# Substitutions in a nanobody against chorismate mutase

The starting design is a nanobody modelled against a mostly helical patch of a bacterial chorismate mutase. All structures and binding outcomes here are computed predictions, not experimental findings.

Target: MLNLDDVRKSIDEIDSNLIQLLAKRYSICREVAHYKKTNGIPMMQPNRVEEVKGRCARMAEEQSLSGDFARQLYTLIINEACRIEDVIIDGE

Starting binder: QVQLVESGGSLVQPGGSLRLSCAASGRTSRISVSGWFRQAPGKEREFVAAISKYTGDTNYADSAKGRFTLSRDNTKNTVYLQMNSLKPDDTAVYYCAAKRNVLLTLTLESADYWGQGTQVTVSS

Predicted complex (target, then binder):
């Protein structure tokens, strides 16, 4: 028998972990941006962007999630990563 | 610190085509989403289309879907609005707009930067 309060606590813990992982991902993006700036590497890496979207869609489908949903989710995640890197490389 | 300059507005016949340009200058790293609004005489400014700088994803108003195409040349910091199958109802001043955040939904309230506008007139 499901207890709604127990389920809500479990979801809250999952959401906390999701946010922490996203923060870690963007922390790595900041490190990458500094490396790119120092080495004169362009912020945009189109092949990598498409690779990440494709791989994440396939991983989602393997977990019985919508691949299209995963692509849309990672579009937003990557857009924010690019914005973070763009700001750092520009020197803000 | 960001300037947006529109060009390409003209008089065209119904069914015709026109390409608008919006060139961005200054601190363009402050732009994540760019797009177009339009304002017909006596009407409020309304959303037309928006494009992501980084992914190229687009969002169109219903009135623009299937007829207008928004594209971006990152090397020139310029967005283009290709308008086909133009109708008299498309007559308006077209304004380029841009914002810092990456959300593709572009509104009058969320736009951080505006251009001066370019006149499009569709008339027999």
């Amino acid at each position: 028998m499901l207890n709604l309060d127990d389920v809500r606590k479990s979801i809250d813990e999952i959401d906390s972990n999701l946010i922490q992982l996203l923060a870690k991902r963007y922390s790595i993006c900041r490190e990458v941006a500094h490396y790119k700036k120092t080495n004169g590497i362009p912020m945009m890496q189109p092949n990598r962007v498409e690779e990440v979207k494709g791989r994440c869609a396939r991983m989602a489908e393997e977990q019985s999630l919508s691949g299209d949903f995963a692509r849309q989710l990672y579009t937003l995640i990557i857009n924010e990563a690019c914005r973070i890197e763009d700001v750092i490389i520009d020197g803000e | 610190q960001v300037q947006l300059v529109e060009s390409g507005g003209s008089l065209v016949q119904p069914g015709g085509s026109l390409r608008l340009s919006c060139a961005a200058s200054g601190r363009t790293s402050r732009i994540s989403v760019s797009g177009w609004f339009r304002q017909a005489p006596g009407k409020e400014r309304e959303f037309v289309a928006a494009i992501s700088k980084y992914t190229g994803d687009t969002n169109y108003a219903d009135s623009a879907k299937g007829r207008f195409t928004l594209s971006r040349d990152n090397t020139k910091n310029t967005v283009y609005l290709q308008m086909n199958s133009l109708k008299p109802d498309d007559t308006a001043v077209y304004y380029c707009a841009a914002k810092r955040n990456v959300l593709l939904t572009l509104t009058l309230e969320s736009a951080d930067y505006w251009g001066q506008g370019t006149q499009v007139t569709v008339s027999s």

Numbering is sequential along each chain, not by an antibody scheme. In CDR1, Arg27 and Arg30 form salt bridges with target Glu92, and Ser29 hydrogen-bonds to target Asp90. In CDR2, Ser52 hydrogen-bonds to target Asn79, Lys53 pairs with target Asp86, and Tyr54 lies against target Met43, Met44, Cys82 and Arg83 while hydrogen-bonding to Asp86. In CDR3, Val102 rests on target Asn79, Glu80 and Arg83, and Leu103 on target Leu76.

Each binder mutant is made from and compared with the template, the best design so far, initially this one.

## Ser29Arg and Asp57Glu

Do Ser29Arg and Asp57Glu make a better or a worse binder?

Result: A worse one, as predicted. In the template, Ser29 touches target Asp86 and Asp90, while Asp57 grazes target Lys53 and Thr75. The mutant cannot be placed reliably, so contacts offer no explanation.

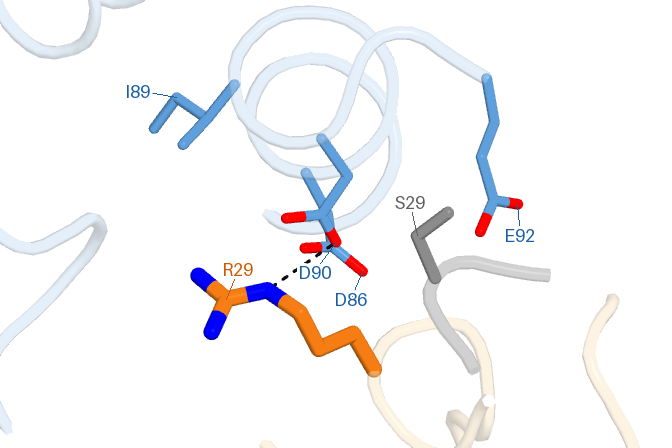
Ser29Arg near target Asp86 and Asp90, with the old side chain gray, the new one orange and target residues blue. Here and below, any dashes link polar atoms that lie close in one sampled model; only those that persist from model to model count as bonds in the text.

## Arg100Gln

Is Arg100Gln a gain or a loss for binding?

Result: Seemingly neither; the prediction is a wash. Both side chains only brush target Arg83, suggesting that this CDR3 charge contributes little. The template stays.

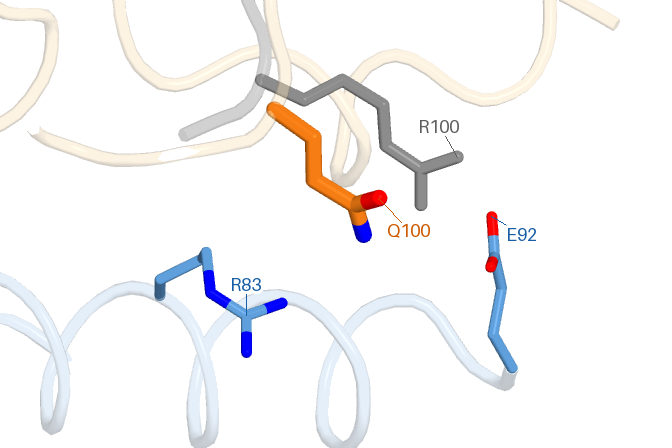
Arg100Gln with target Arg83 and Glu92.

## Tyr54Phe and Thr55Arg

With Tyr54Phe and Thr55Arg, is the complex more or less stable?

Result: Less stable in the model, with no dependable pose. Phenylalanine lacks the hydroxyl that bonds to target Asp86, and arginine brings positive charge near target Lys53. Either could be responsible.

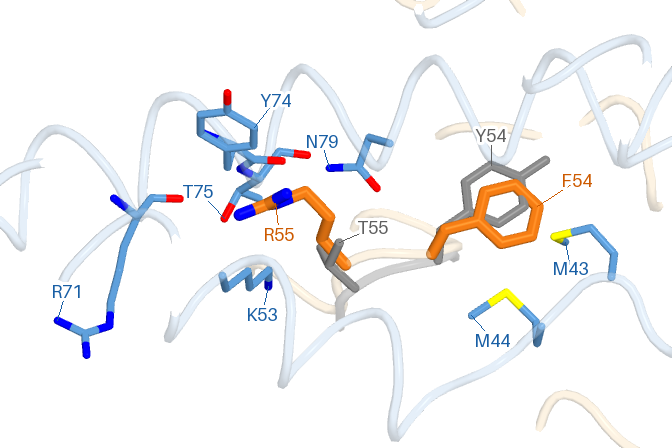
Tyr54Phe and Thr55Arg, laid onto the template's pose, with target Met43, Met44, Lys53 and Asn79.

## Ser52Pro and Leu103Glu

Are Ser52Pro and Leu103Glu likely to harm binding?

Result: Yes, harm is predicted, and the placement becomes uncertain. Proline cannot reproduce serine's hydrogen bond to target Asn79, and glutamate seems a poor partner for the nonpolar target Leu76.

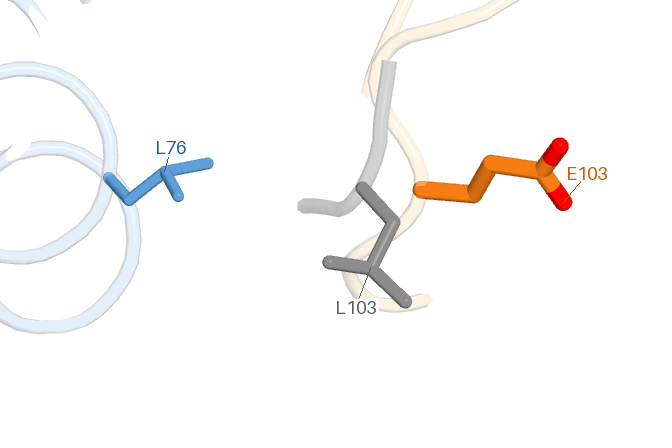
Leu103Glu beside target Leu76.

## Thr55Gln and Asp57Glu

In which direction do Thr55Gln and Asp57Glu push binding?

Result: Sharply upward, by prediction. The old CDR2 residues hardly reach the target. Gln55 hydrogen-bonds to target Lys53, Asn79 and the Thr75 backbone, while Glu57 lies against Thr75 and also bonds to Asn79. Longer polar side chains apparently bridge the gap, though their shares are unknown. This mutant becomes the template.

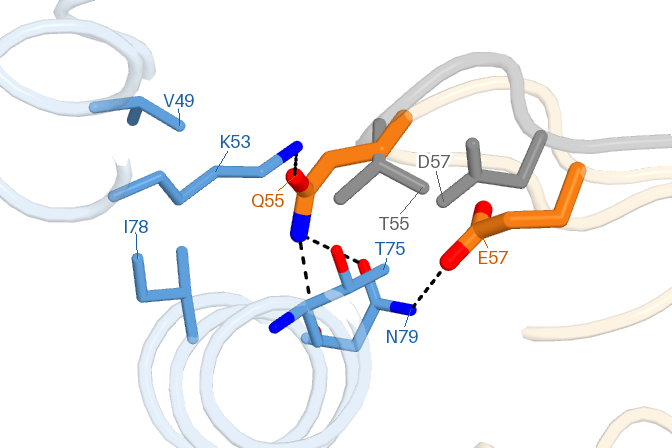
Thr55Gln and Asp57Glu with target Lys53, Thr75 and Asn79.

## Val102Arg and Leu103Lys

Are Val102Arg and Leu103Lys likely to hurt the interaction?

Result: Yes, they are expected to hurt badly, and no trustworthy pose emerges. Leu103 now only skims target Leu76, but Val102 sits against target Asn79, Glu80 and Arg83, where a long cation may crowd the helix and repel Arg83.

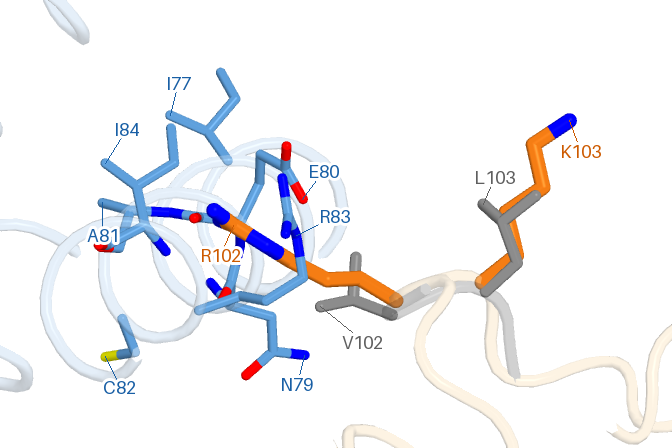
Val102Arg and Leu103Lys, laid onto the template's pose, near target Asn79, Glu80 and Arg83.

## Tyr54Arg and Val102Pro

Do Tyr54Arg and Val102Pro yield a better or a worse binder?

Result: A far worse predicted binder, without a clear docking position. The aromatic ring against target Met43 and Met44 disappears, and proline may distort CDR3. Their effects cannot be separated.

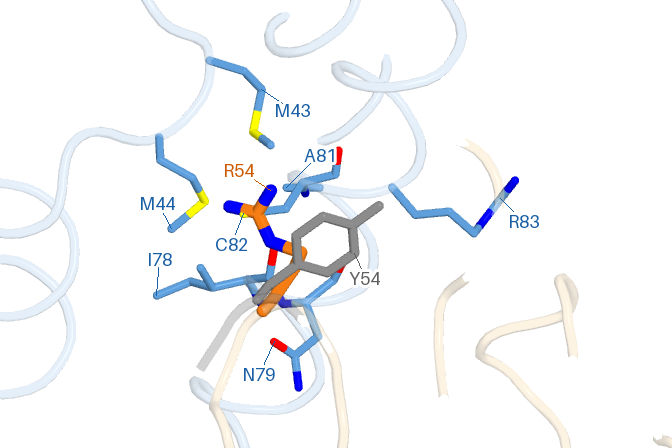
Tyr54Arg, laid onto the template's pose, with target Met43, Met44, Cys82 and Arg83.

## Val102Glu

Is Val102Glu a gain or a loss?

Result: Seemingly a large loss, with the computed pose in doubt. Although target Arg83 is close, so is target Glu80. Valine probably suits this spot by covering the nonpolar stems of those side chains without adding charge.

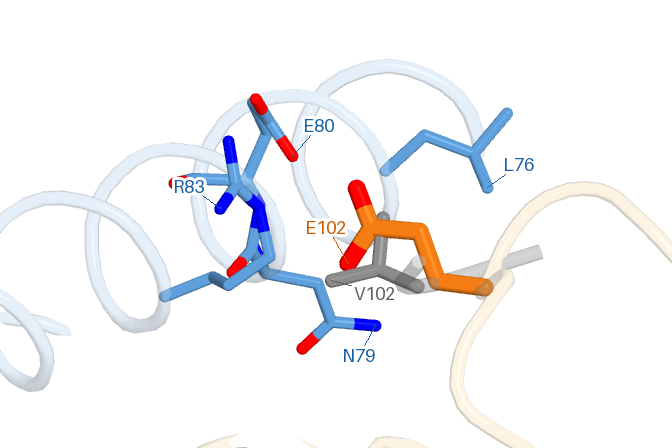
Val102Glu with target Asn79, Glu80 and Arg83.

## Ser52Asn and Arg100Gln

Would Ser52Asn and Arg100Gln leave the complex more or less stable?

Result: Much less stable, the model predicts. Asn52 grazes target Asn79 as serine now does, and Gln100 brushes target Arg83 and Val87 instead of Arg83 and Glu92. These faint contacts do not explain the drop. Arg100Gln alone was neutral on the earlier template, which casts suspicion on Asn52.

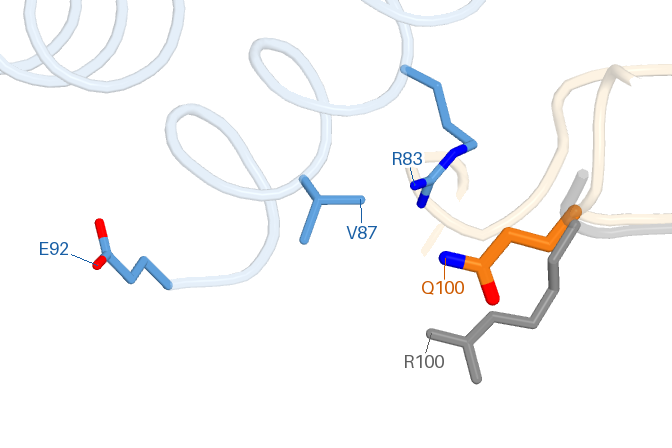
Arg100Gln with target Arg83, Val87 and Glu92.

## Tyr54Phe

Is Tyr54Phe alone likely to be harmful?

Result: Yes, severe harm is predicted, and the binder finds no convincing placement. Only the hydroxyl is removed, so its hydrogen bond to target Asp86 appears important; the ring by itself seems insufficient.

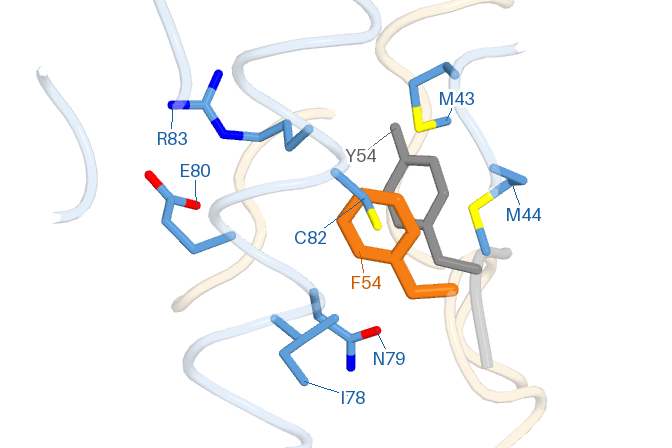
Tyr54Phe, laid onto the template's pose, with target Met43, Met44, Cys82 and Arg83.

## Arg30Asn and Val102Tyr

Which way do Arg30Asn and Val102Tyr move binding?

Result: Steeply downward in the prediction, with an unresolved pose. Asparagine cannot keep the salt bridge to target Glu92, and tyrosine may be too bulky for valine's place on the helix.

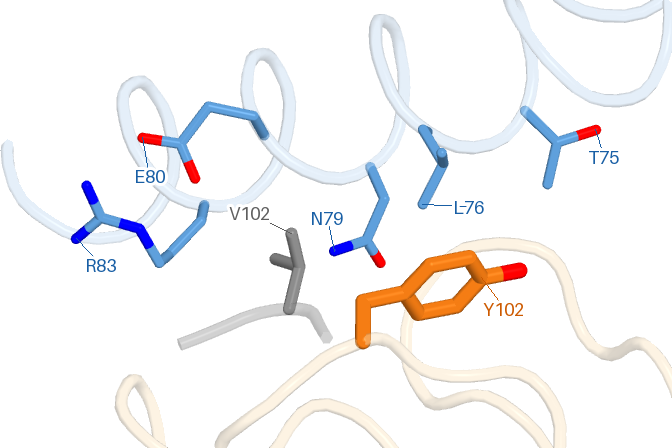
Val102Tyr with target Leu76, Asn79, Glu80 and Arg83.

## Tyr54Trp and Leu103Ile

Would Tyr54Trp and Leu103Ile hurt the interaction?

Result: Yes, greatly, according to the model, which cannot settle on a pose. Leu103 makes little contact, so the likelier cause is tryptophan, which is larger than tyrosine and lacks its hydroxyl for target Asp86.

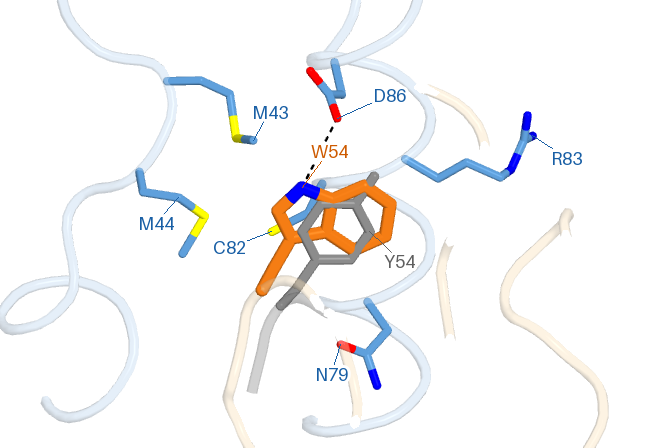
Tyr54Trp with target Met43, Met44, Arg83 and Asp86.

## Val102Ile

Does Val102Ile make the binder better or worse?

Result: Worse, as computed. Isoleucine keeps valine's contacts and also reaches target Leu76, so the contacts alone do not explain the loss. Perhaps even an extra methylene strains the fit.

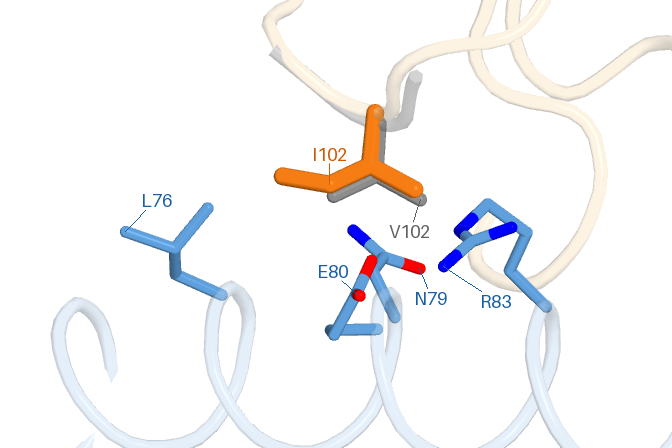
Val102Ile with target Leu76, Asn79, Glu80 and Arg83.

## Arg100Gln and Asp112Glu

Do Arg100Gln and Asp112Glu amount to a gain or a loss?

Result: Seemingly a gain in predicted binding. Gln100 again only brushes target Arg83 and Val87, and CDR3 position 112 has no lasting target contact before or after. The contacts leave this unexplained; an effect on loop shape is possible. This mutant becomes the template.

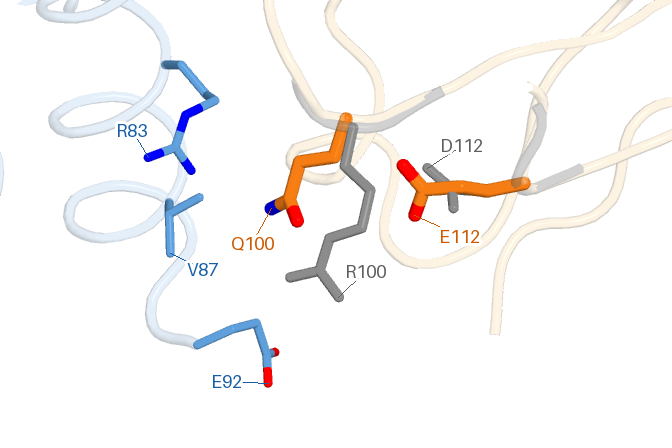
Arg100Gln and Asp112Glu, with target Arg83, Val87 and Glu92 drawn.

## Gln55Ile and Glu57Asp

With Gln55Ile and Glu57Asp, is the complex more or less stable?

Result: Far less stable, by prediction. Ile55 lies against target Val49, Thr75, Ile78 and Asn79 but forfeits glutamine's hydrogen bonds. Asp57 keeps its bond to Asn79 yet loses Thr75. Neither the added nonpolar contact nor a regained bond from binder Ser52 to Asn79 appears to compensate.

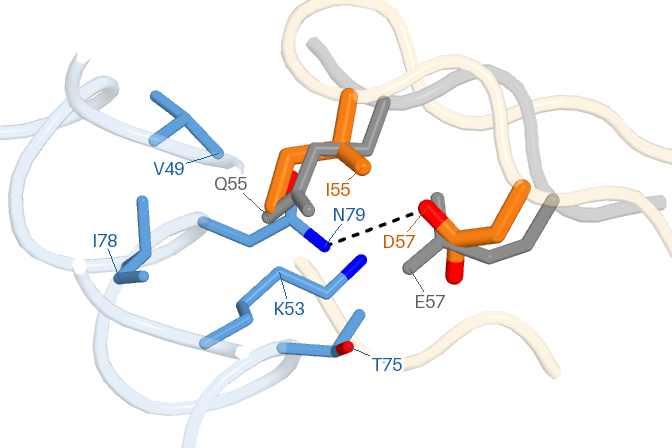
Gln55Ile and Glu57Asp with target Val49, Lys53, Thr75 and Asn79.

## Tyr54Ser and Gln55Leu

Are Tyr54Ser and Gln55Leu likely to be harmful?

Result: Yes, very harmful in the model, leaving no credible pose. Serine is probably too short to reach target Asp86 or cover the methionines, and leucine cannot make glutamine's hydrogen bonds.

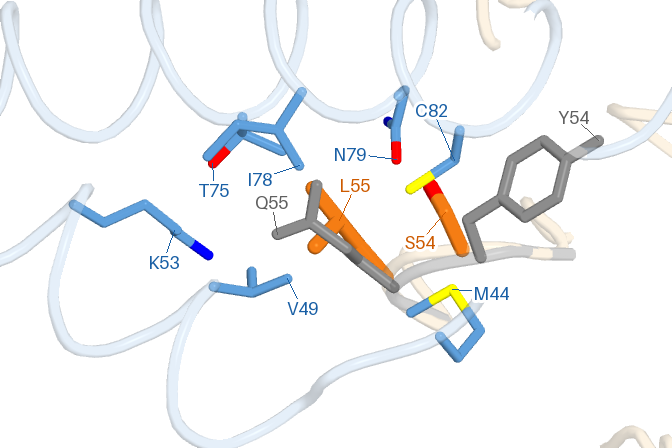
Tyr54Ser and Gln55Leu, laid onto the template's pose, with target Met44, Lys53, Thr75 and Asn79.

## Ser29Arg

In which direction does Ser29Arg alone push binding?

Result: Upward, as predicted. Arginine trades serine's hydrogen bond to target Asp90 for a salt bridge with Asp86 and added contact with Ile89. Binder Arg30 gains target Val87 and a salt bridge with Asp90, while binder Arg27 gives up Glu92 and bonds to the Gly91 backbone. This acidic patch seems to welcome another cation. The same substitution fared worse alongside Asp57Glu on the starting design, so context evidently matters. This mutant becomes the template.

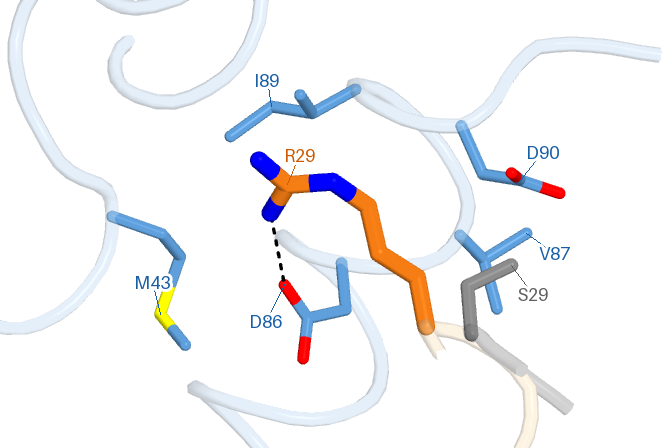
Ser29Arg with target Asp86, Val87, Ile89 and Asp90.

## The final design

The best design overall carries Ser29Arg, Thr55Gln, Asp57Glu, Arg100Gln and Asp112Glu. It is predicted to bind far better than the start, with a confidently modelled interface.

Final binder: QVQLVESGGSLVQPGGSLRLSCAASGRTRRISVSGWFRQAPGKEREFVAAISKYQGETNYADSAKGRFTLSRDNTKNTVYLQMNSLKPDDTAVYYCAAKQNVLLTLTLESAEYWGQGTQVTVSS

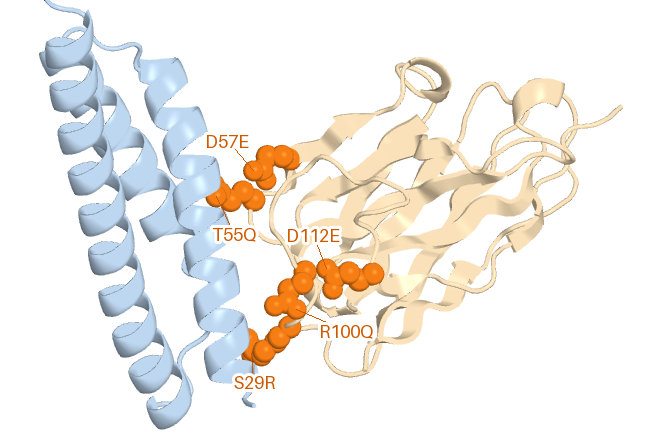
The final complex, with the target pale blue, the binder pale orange and side chains differing from the start as orange spheres.

## What this target wants

The predictions favor positive charge facing target Asp86 and Asp90, supplied by binder Arg27, Arg29, Arg30 and Lys53. They favor tyrosine at binder position 54, its ring against target Met43, Met44, Cys82 and Arg83 and its hydroxyl bonded to Asp86. Long polar side chains, Gln55 and Glu57 together, suit the patch formed by target Lys53, Thr75 and Asn79. Binder position 102 prefers compact valine against target Asn79, Glu80 and Arg83. Gln100 and Glu112 help as a pair, for unclear reasons.

The predictions argue against replacing Tyr54, even with phenylalanine, and against enlarging or charging Val102. Nonpolar residues at position 55 and replacements for Ser52 or Leu103 also fare poorly, though only tested alongside other substitutions. Extra contact alone does not ensure better predicted binding here.